# Mutations at an antibody Fv interface with HxlR

The site on HxlR, an HTH-type transcriptional activator from Bacillus subtilis, is a largely helical surface where glutamates and lysines lie among aromatic and aliphatic side chains. Charged groups are well solvated, so a binder that covers them must compensate for the water it displaces.

Target sequence: MSRMDDKRFNCEKELTLAVIGGKWKMLILWHLGKEGTKRFNELKTLIPDITQKILVNQLRELEQDMIVHREVYPVVPPKVEYSLTPHGESLMPILEAMYEWGKGYMELIDIDKNVMKESL

Starting Fv: VH: QVQLVQSGAEVKKPGASVKVSCKASGYTINLYLAHWVRQAPGQGLEWMGRIILIRGKTKYAPRLQDRVTMTRDTSTSTVYMELSSLRSEDTAVYYCARKEGYILLYWGQGTTVTVSS VL: DVVMTQSPLSLPVTLGQPASISCKSSQSLQYNTYGDELNWFQQRPGQSPRRLIYEATKRDSGVPDRFSGSGSGTDFTLKISRVEAEDVGVYYCMQDQDKPFTFGQGTRLEIK

Here is the predicted structure of the unmutated complex.
């Protein structure tokens, strides 16, 4: 049931990284948190470098982790929407803190702003 | 609590130099970036440059680049701005503004520099 | 250099009434999809500047919620929902996208 079953972690921060880590999940969560409910194609447009197959897999994992809610409306054609759960919403202050820490770190090491693809 | 205290007012003749200090007190280990901003009498604010304290790396406004030098002394938590070849238009209040991370920004009280013959 | 243009330059306001200050930049200040590199400062008479807003919309620590920033791209607004006596002073926008960082001309807010 849980993707975390039978996994072992060195600390709670490692568990958090297992939930939000990787190349794409934080971008997906950021867009859903900032803009609210989105359809699949809207997320694909916001993240143009992600493939459709990868986006499907990322959203499935986030749903399994109870971070993203997938709603299917019984209309023609079928309408599928993605949003943050209350657990997912609770991650937004953490993502904001990571962003702000990263901005300060960029200043400290004097890194070019243009190295960010999506300057979150 | 962080406080920034700048050196006292200065009166200078054209062609001289001035060096203004900005010392941090309180917990200062994270104040790793400092800006200098000046304000001529009755006028707006002008960014002069910044220094990254850990390595002393500087960036200056192009208009002032030939005349301004920013340095630091990490052992005393002090940053310095030196402006050479002073002109009457350099008469201003000089502020230091120091950052802790991206968010927290602190200002010194300002140092009046008057350049007159 | 990025030119920052404020209006109005003088803003007399009745105590308790709203105030609005406009700032325009000569180029887009957009940093990412949701953030702009635009700051608002307050300078009370005889005091050092104090930052009110960063990234166009985010209030700095200790800034009352009657201050709000809005706008994106090249057009930005600072609003004070209810002007109080301690709000008297000069307000500056500033861009921190490109060095040299540049300020608007300032808007003098006075109680009439």
């Amino acid at each position: 049931m849980s993707r975390m079953d039978d996994k072992r972690f060195n600390c709670e921060k490692e568990l958090t990284l297992a939930v939000i880590g990787g190349k794409w999940k934080m971008l997906i969560l950021w867009h859903l948190g900032k803009e609210g409910t989105k359809r699949f194609n809207e997320l694909k447009t916001l993240i143009p470098d992600i493939t459709q197959k990868i986006l499907v897999n990322q959203l499935r994992e986030l749903e399994q982790d109870m971070i993203v809610h997938r709603e299917v409306y019984p209309v023609v054609p079928p309408k599928v929407e993605y949003s943050l759960t209350p657990h997912g919403e609770s991650l937004m202050p953490i993502l904001e803190a990571m962003y702000e820490w990263g901005k300060g770190y960029m200043e400290l090491i004097d890194i070019d702003k243009n190295v960010m693809k999506e300057s979150l | 609590q962080v406080q920034l205290v700048q050196s006292g007012a200065e009166v200078k003749k054209p062609g001289a130099s001035v060096k203004v200090s900005c010392k941090a007190s309180g917990y200062t280990i994270n104040l790793y970036l400092a800006h200098w901003v000046r304000q001529a009498p009755g006028q707006g604010l002008e960014w002069m440059g910044r220094i990254i304290l850990i390595r002393g790396k500087t960036k200056y406004a192009p208009r002032l680049q030939d005349r301004v030098t920013m340095t630091r002394d990490t052992s005393t938590s002090t940053v310095y701005m030196e402006l050479s070849s002073l002109r009457s238009e350099d008469t201003a209040v000089y502020y230091c503004a120091r950052k802790e991370g991206y968010i927290l920004l602190y200002w010194g009280q300002g140092t009046t520099v008057t350049v007159s013959s | 250099d990025v030119v920052m243009t404020q209006s109005p330059l003088s803003l007399p306001v009745t105590l308790g009434q709203p105030a609005s200050i406009s700032c325009k930049s000569s180029q887009s200040l957009q940093y990412n999809t949701y953030g702009d590199e635009l700051n608002w400062f307050q300078q009370r008479p005889g005091q050092s500047p104090r930052r009110l807003i960063y990234e166009a919309t985010k209030r700095d620590s200790g800034v009352p919620d009657r201050f709000s920033g809005s706008g994106s791209g090249t057009d930005f607004t600072l609003k004070i929902s209810r002007v109080e006596a301690e709000d008297v002073g000069v307000y500056y926008c500033m861009q921190d996208q490109d060095k040299p960082f540049t300020f608007g001309q300032g808007t003098r807010l006075e109680i009439k």

All structures and changes in binding here come from computation rather than measurement. Numbering is sequential along each chain; binder residues carry VH or VL, and unprefixed residues belong to the target. Each design is made from the parent, the best design so far, and compared with it.

## The helical face and its flanks

On the matter of VL Y54→K, predicted binding suffers slightly. The framework tyrosine hydrogen-bonds to E100, and lysine converts that bond into a salt bridge. However, VH Y102 shifts away from E100 and K103, and VL E37 loses its salt bridge to K103. These losses may outweigh the new pair, and tyrosine stays.

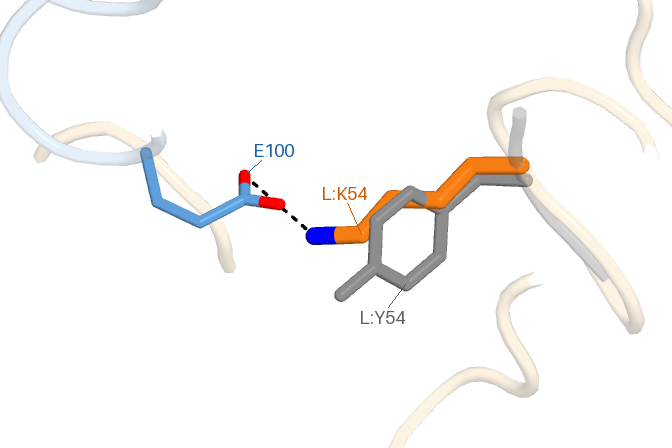
VL Y54→K beside E100, with the old side chain gray, the new one orange and the target blue. The close-ups each come from a single predicted structure, whose polar contacts are dashed; a bond that most other predictions lack is treated as absent in the text.

Binding by the VH Y32→W variant is predicted to resemble that of the parent. The CDR-H1 tyrosine rests against L108, whereas the larger indole finds no steady partner. VH L31 takes up contact with L108, which may offset the loss. The mutation is not kept.

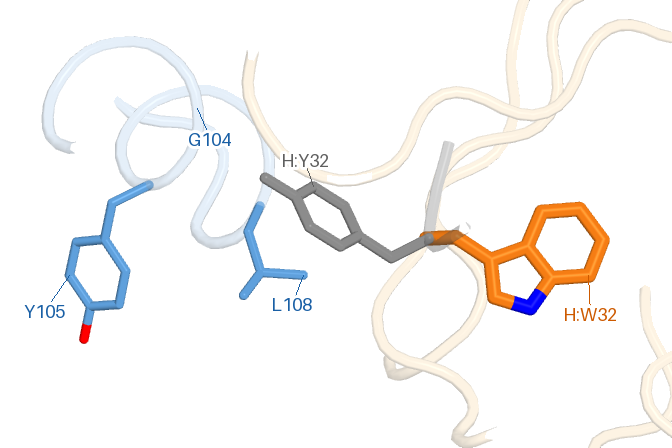
VH Y32→W with G104, Y105 and L108.

As for VH K57→Y with VL N32→Q, T33→R and Y34→H, the Fv is predicted to bind far worse, and the set is discarded. No reliable pose emerges, so only the old contacts can be read. VH K57 forms a salt bridge with D110, while VL Y34 lies against W30, H31, K34 and E35 and hydrogen-bonds to H31 and E35. Losing either could be costly, but no single mutation can be blamed.

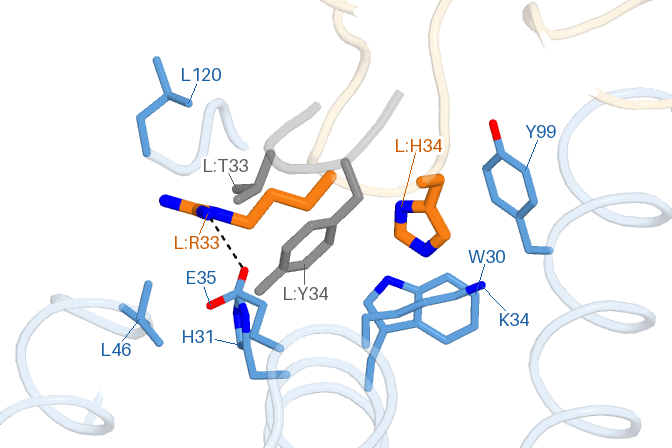
VL Y34→H and VL T33→R with target residues including W30, H31, K34 and E35.

With VL T33→R alone, predicted binding improves, and this design becomes the parent. The CDR-L1 threonine hydrogen-bonds to E118; arginine instead forms a salt bridge with E35 and lies against L46. Its length and charge appear to suit an acid with a hydrophobic neighbor. The preceding loss therefore probably stems from the other mutations or from their combination.

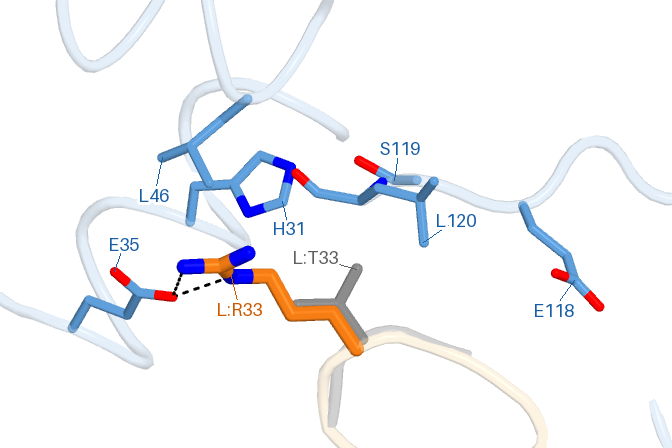
VL T33→R with target residues including E35, L46 and E118.

## The stretch from E100 to K113

Predicted binding by the VL Q97→D variant matches that of the parent, which is retained. Aspartate keeps this CDR-L3 position's backbone hydrogen bond to K113 and adds a salt bridge, but VL D96 loses its own backbone bond to that lysine. The exchange appears to be even.

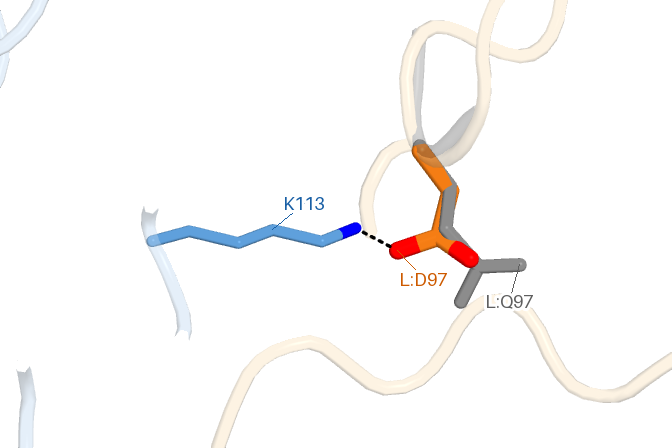
VL Q97→D beside K113.

As for VH L53→V with VL Q30→R, Q97→L and K99→F, the Fv is expected to bind about as well as before. VL R30 gains a salt bridge to E118, and VL L97 touches K113 without the former backbone hydrogen bond. The other two positions have no steady target contact before or after. Opposing effects could be hidden within the set, which is not kept.

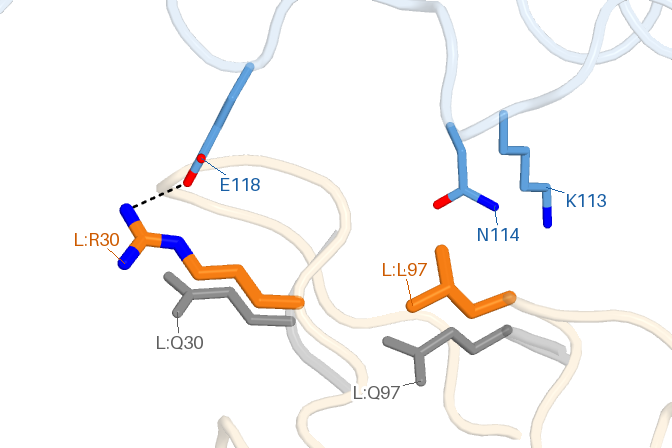
VL Q97→L and VL Q30→R with K113, N114 and E118.

In the case of VH Y32→E, computed binding is essentially unaffected, and tyrosine stays. Glutamate still lies against L108, while VH I52 replaces VH I54 on that leucine. Together with the tryptophan result, this suggests a tolerant position whose neighbors can share the covering of L108.

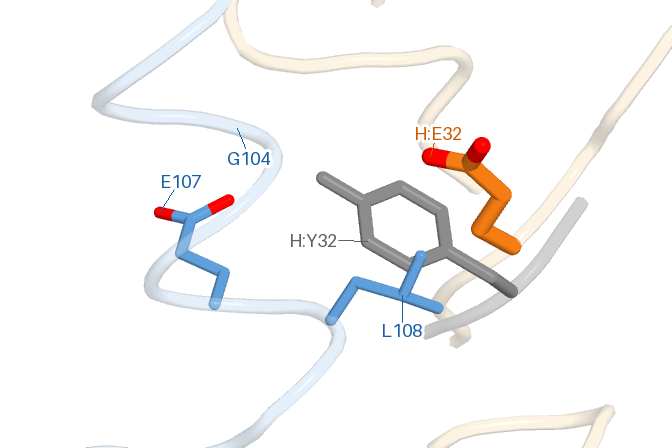
VH Y32→E with G104, E107 and L108.

Binding by the VH I103→L variant is modelled as similar to the parent's. Both isomers rest against E100 from CDR-H3, and neither can answer its charge. The VL Y54 hydrogen bond to E100 and the VL E37 salt bridge to K103 drop out as packing is gained elsewhere. The parent stands.

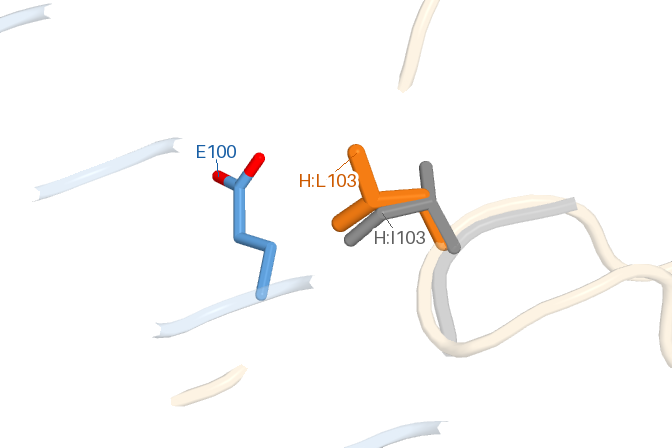
VH I103→L beside E100.

## The acidic side chains E35, E100, E107 and D110

As for VL R33→N, the Fv is predicted to bind far worse, so arginine stays. Asparagine gives up both E35 and L46 and hydrogen-bonds to E118, as the original threonine does. A short neutral side chain apparently cannot replace the combined ion pair and packing, although the contacts alone do not explain so large a loss.

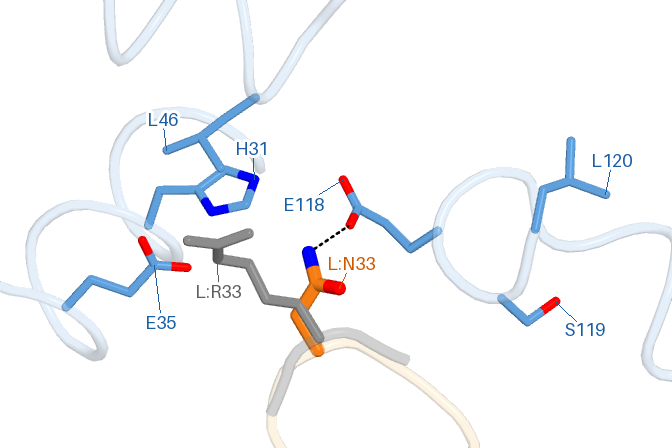
VL R33→N with target residues including E35, L46 and E118.

On the matter of VH L33→V, predicted binding improves slightly, and valine is carried forward. Both side chains only graze E107 from CDR-H1. Nearby, VH K99 gains packing against E107, and VH I52 takes over L108 from VH Y32 and VH I54. The smaller residue may let its neighbors settle differently, but its own contact does not explain the gain.

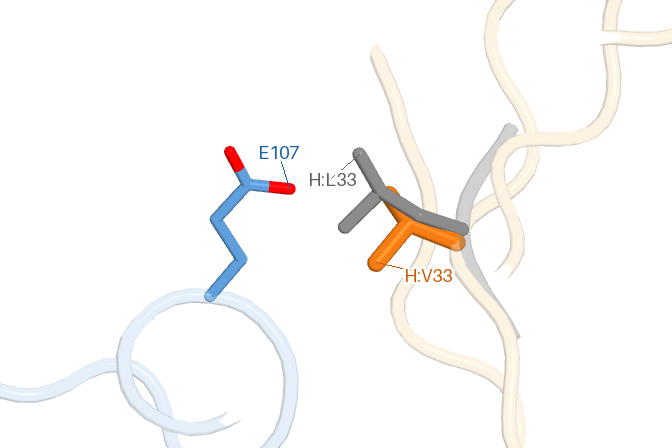
VH L33→V beside E107.

Binding by the VH I103→R variant is predicted to resemble that of the new parent. Arginine preserves the packing on E100 and adds a salt bridge to it, while VL E55 loses one to K103. One ion pair may simply be traded for another, and this design is not adopted.

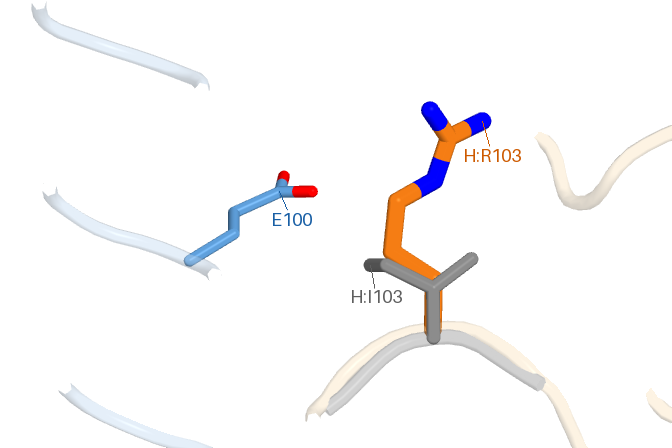
VH I103→R beside E100.

As for VH R50→Y, the Fv ends up with weaker computed binding, and arginine is retained. The CDR-H2 arginine forms a salt bridge with D110, which tyrosine scarcely reaches. Contacts with E107, K113 and K103 are also lost elsewhere. Removing a positive charge from beside D110 is the simplest explanation.

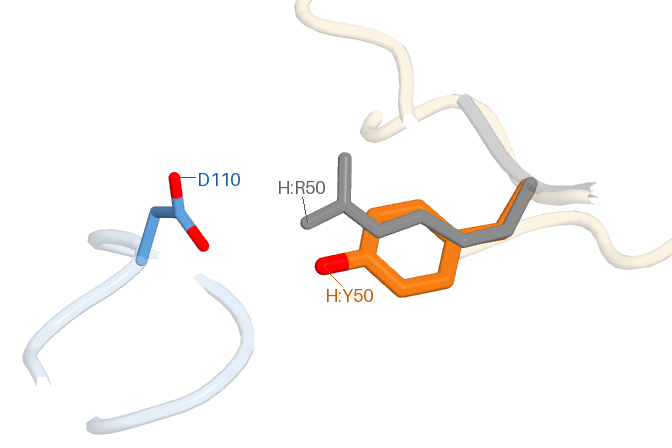
VH R50→Y beside D110.

With VH I103→R joined by VL Q30→R, G35→S and D60→A, predicted binding improves slightly, and all four pass into the parent. VH R103 again pairs with E100. VL S35 hydrogen-bonds to Y99, where glycine has no steady contact, while VL N32 loses its bond to that tyrosine. VL R30 and VL A60 have no steady target partner. Since VH I103→R alone is neutral, the gain probably needs at least one VL mutation, but which is unresolved.

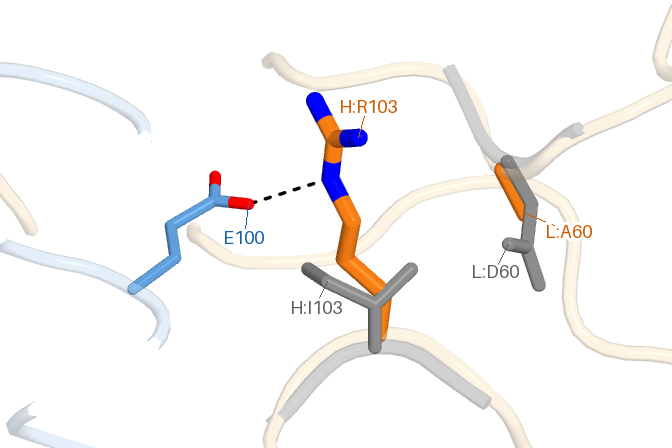
VH I103→R and VL D60→A, shown with E100.

Binding by the VL R33→F variant is predicted to trail that of the parent, which stands. The ring lies against H31 and E118 but gives up the E35 salt bridge and the L46 contact. Bulk alone thus seems insufficient: like threonine and asparagine, phenylalanine lacks the charge to pair with E35.

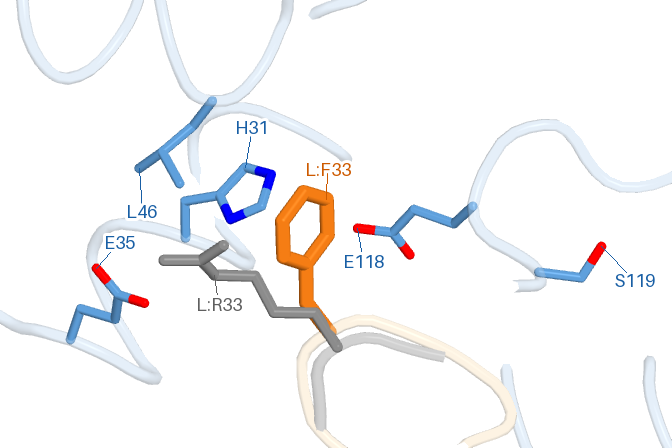
VL R33→F with target residues including H31, E35, L46 and E118.

As for VH Y102→D, the Fv is expected to bind slightly worse, and tyrosine stays. The CDR-H3 ring spans E100 and K103. Aspartate keeps only the E100 contact and places a negative charge beside that carboxylate, so repulsion and reduced packing may both contribute.

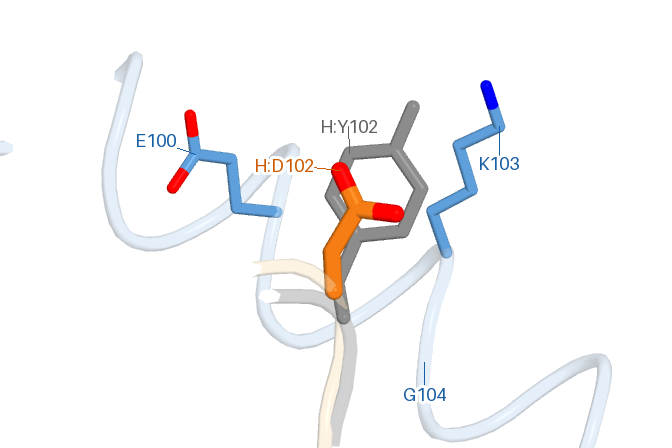
VH Y102→D with E100, K103 and G104.

## The surfaces around Y99, E107 and L108

For the reversion VH V33→L, modelled binding is essentially unaffected, and valine remains. Leucine makes only glancing contact with E107, where valine packs in this parent, and VH K99 also loses its packing there. Meanwhile VH Y32 and VH I54 return to L108. The earlier preference for valine appears marginal or dependent on the surrounding sequence.

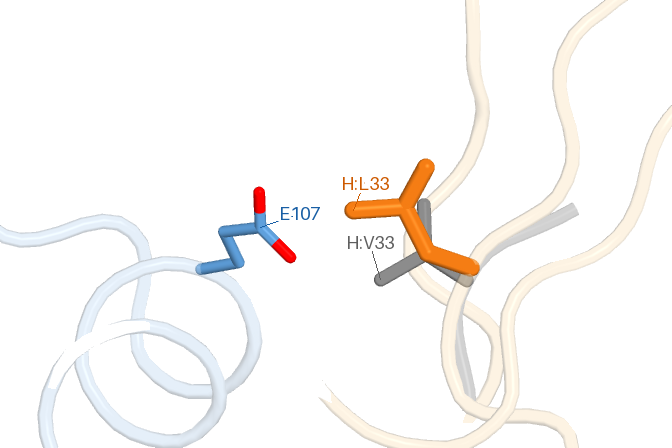
VH V33→L beside E107.

Binding by the variant combining VH L31→V with VL R33→F, S35→V and E55→F is predicted to fall far below that of the parent. VH V31 keeps the L108 contact. The new VL side chains all pack against the target, but the E35 salt bridge and their predecessors' hydrogen bonds to Y99 disappear, as does the VH R103 bridge to E100. VL R33→F is unfavorable alone, and the further loss of polar contacts plausibly deepens the effect. The set is discarded.

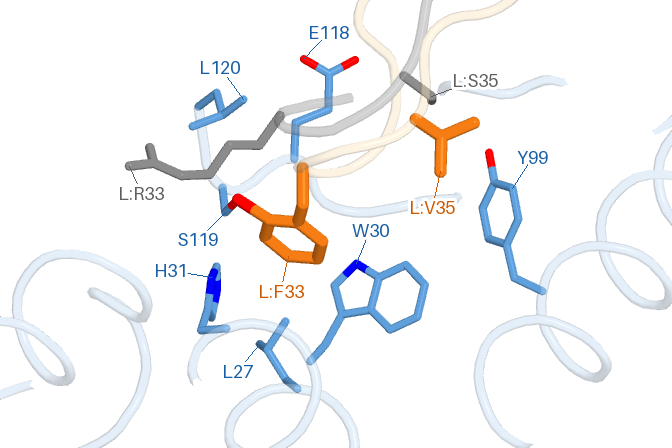
VL R33→F and VL S35→V with target residues including L27, W30, H31 and Y99.

As for VH I52→N, the Fv is predicted to bind about as well as before, and isoleucine stays. Packing from CDR-H2 against L108 and D110 gives way to hydrogen bonds with the backbone of E107 and L108. VH Y32 and VH I54 cover L108, while VH K57 loses its salt bridge to D110. Gains and losses seem to cancel.

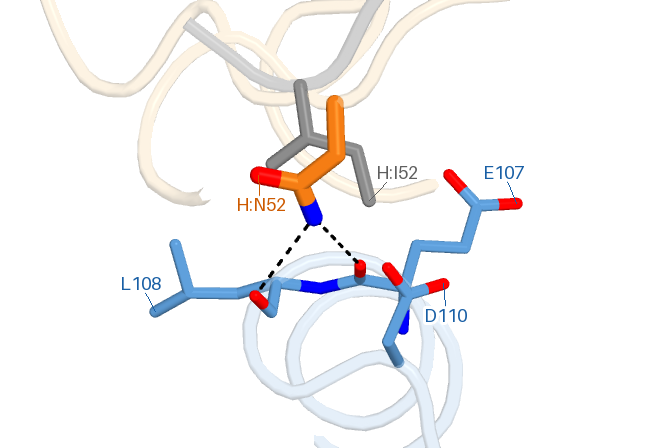
VH I52→N with E107, L108 and D110.

On the matter of VH K99→L and L105→D with VL T57→S and Q97→L, predicted binding suffers, and the parent stands. VH L99 loses the lysine's packing and salt bridge with E107; VH R50 now pairs with that acid, but the like-charged VH E100 also lies close to it. VL L97 loses the backbone hydrogen bond to K113, and the other two positions have no steady target contact. Because VL Q97→L also occurs in a neutral design, the lost lysine is a likely cause, though it is never tested alone.

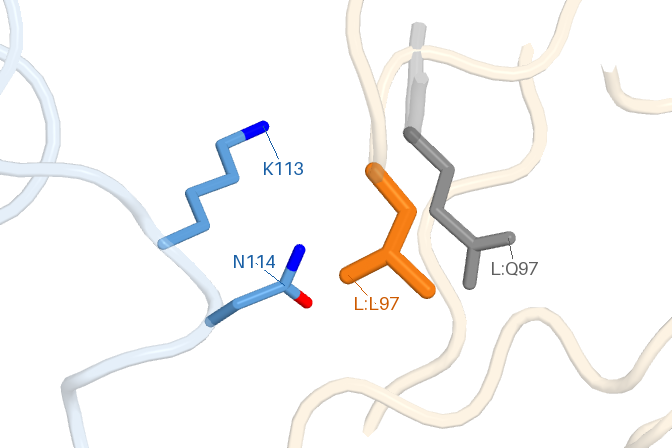
VL Q97→L with K113 and N114.

## The whole interface

The best design carries VH L33→V and I103→R together with VL Q30→R, T33→R, G35→S and D60→A. It is predicted to bind far better than the starting Fv, and its interface is modelled with confidence.

Final Fv: VH: QVQLVQSGAEVKKPGASVKVSCKASGYTINLYVAHWVRQAPGQGLEWMGRIILIRGKTKYAPRLQDRVTMTRDTSTSTVYMELSSLRSEDTAVYYCARKEGYRLLYWGQGTTVTVSS VL: DVVMTQSPLSLPVTLGQPASISCKSSQSLRYNRYSDELNWFQQRPGQSPRRLIYEATKRASGVPDRFSGSGSGTDFTLKISRVEAEDVGVYYCMQDQDKPFTFGQGTRLEIK

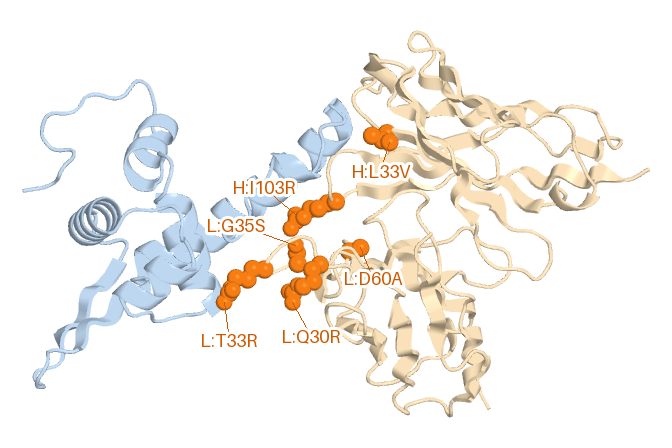
The final complex, with the target pale blue, the binder pale orange and side chains that differ from the start as orange spheres.

The predictions favor a binder that meets the target's acids with long, positively charged side chains. The clearest case is arginine at VL 33, which reaches both E35 and L46, followed by VH R50 at D110. VH K99 at E107 and VH K57 at D110 fit the pattern, though they are mutated only in combinations. Tyrosine is modestly favored at VL 54 and VH 102, beside E100. The aromatic VL Y34 against W30, H31, K34 and E35, and the hydrogen bonds from VL S35 and VL E55 to Y99, also appear worth preserving, again on evidence from combined mutations.

VH 32, VH 52, VH 103 and VL 97 tolerate the single substitutions tried, and an added salt bridge brings no predicted gain in several designs where another polar contact is lost. The predictions disfavor neutral replacements for the arginines facing E35 and D110, an acid at VH 102 next to E100, and the wholesale exchange of polar VL contacts for hydrophobic packing.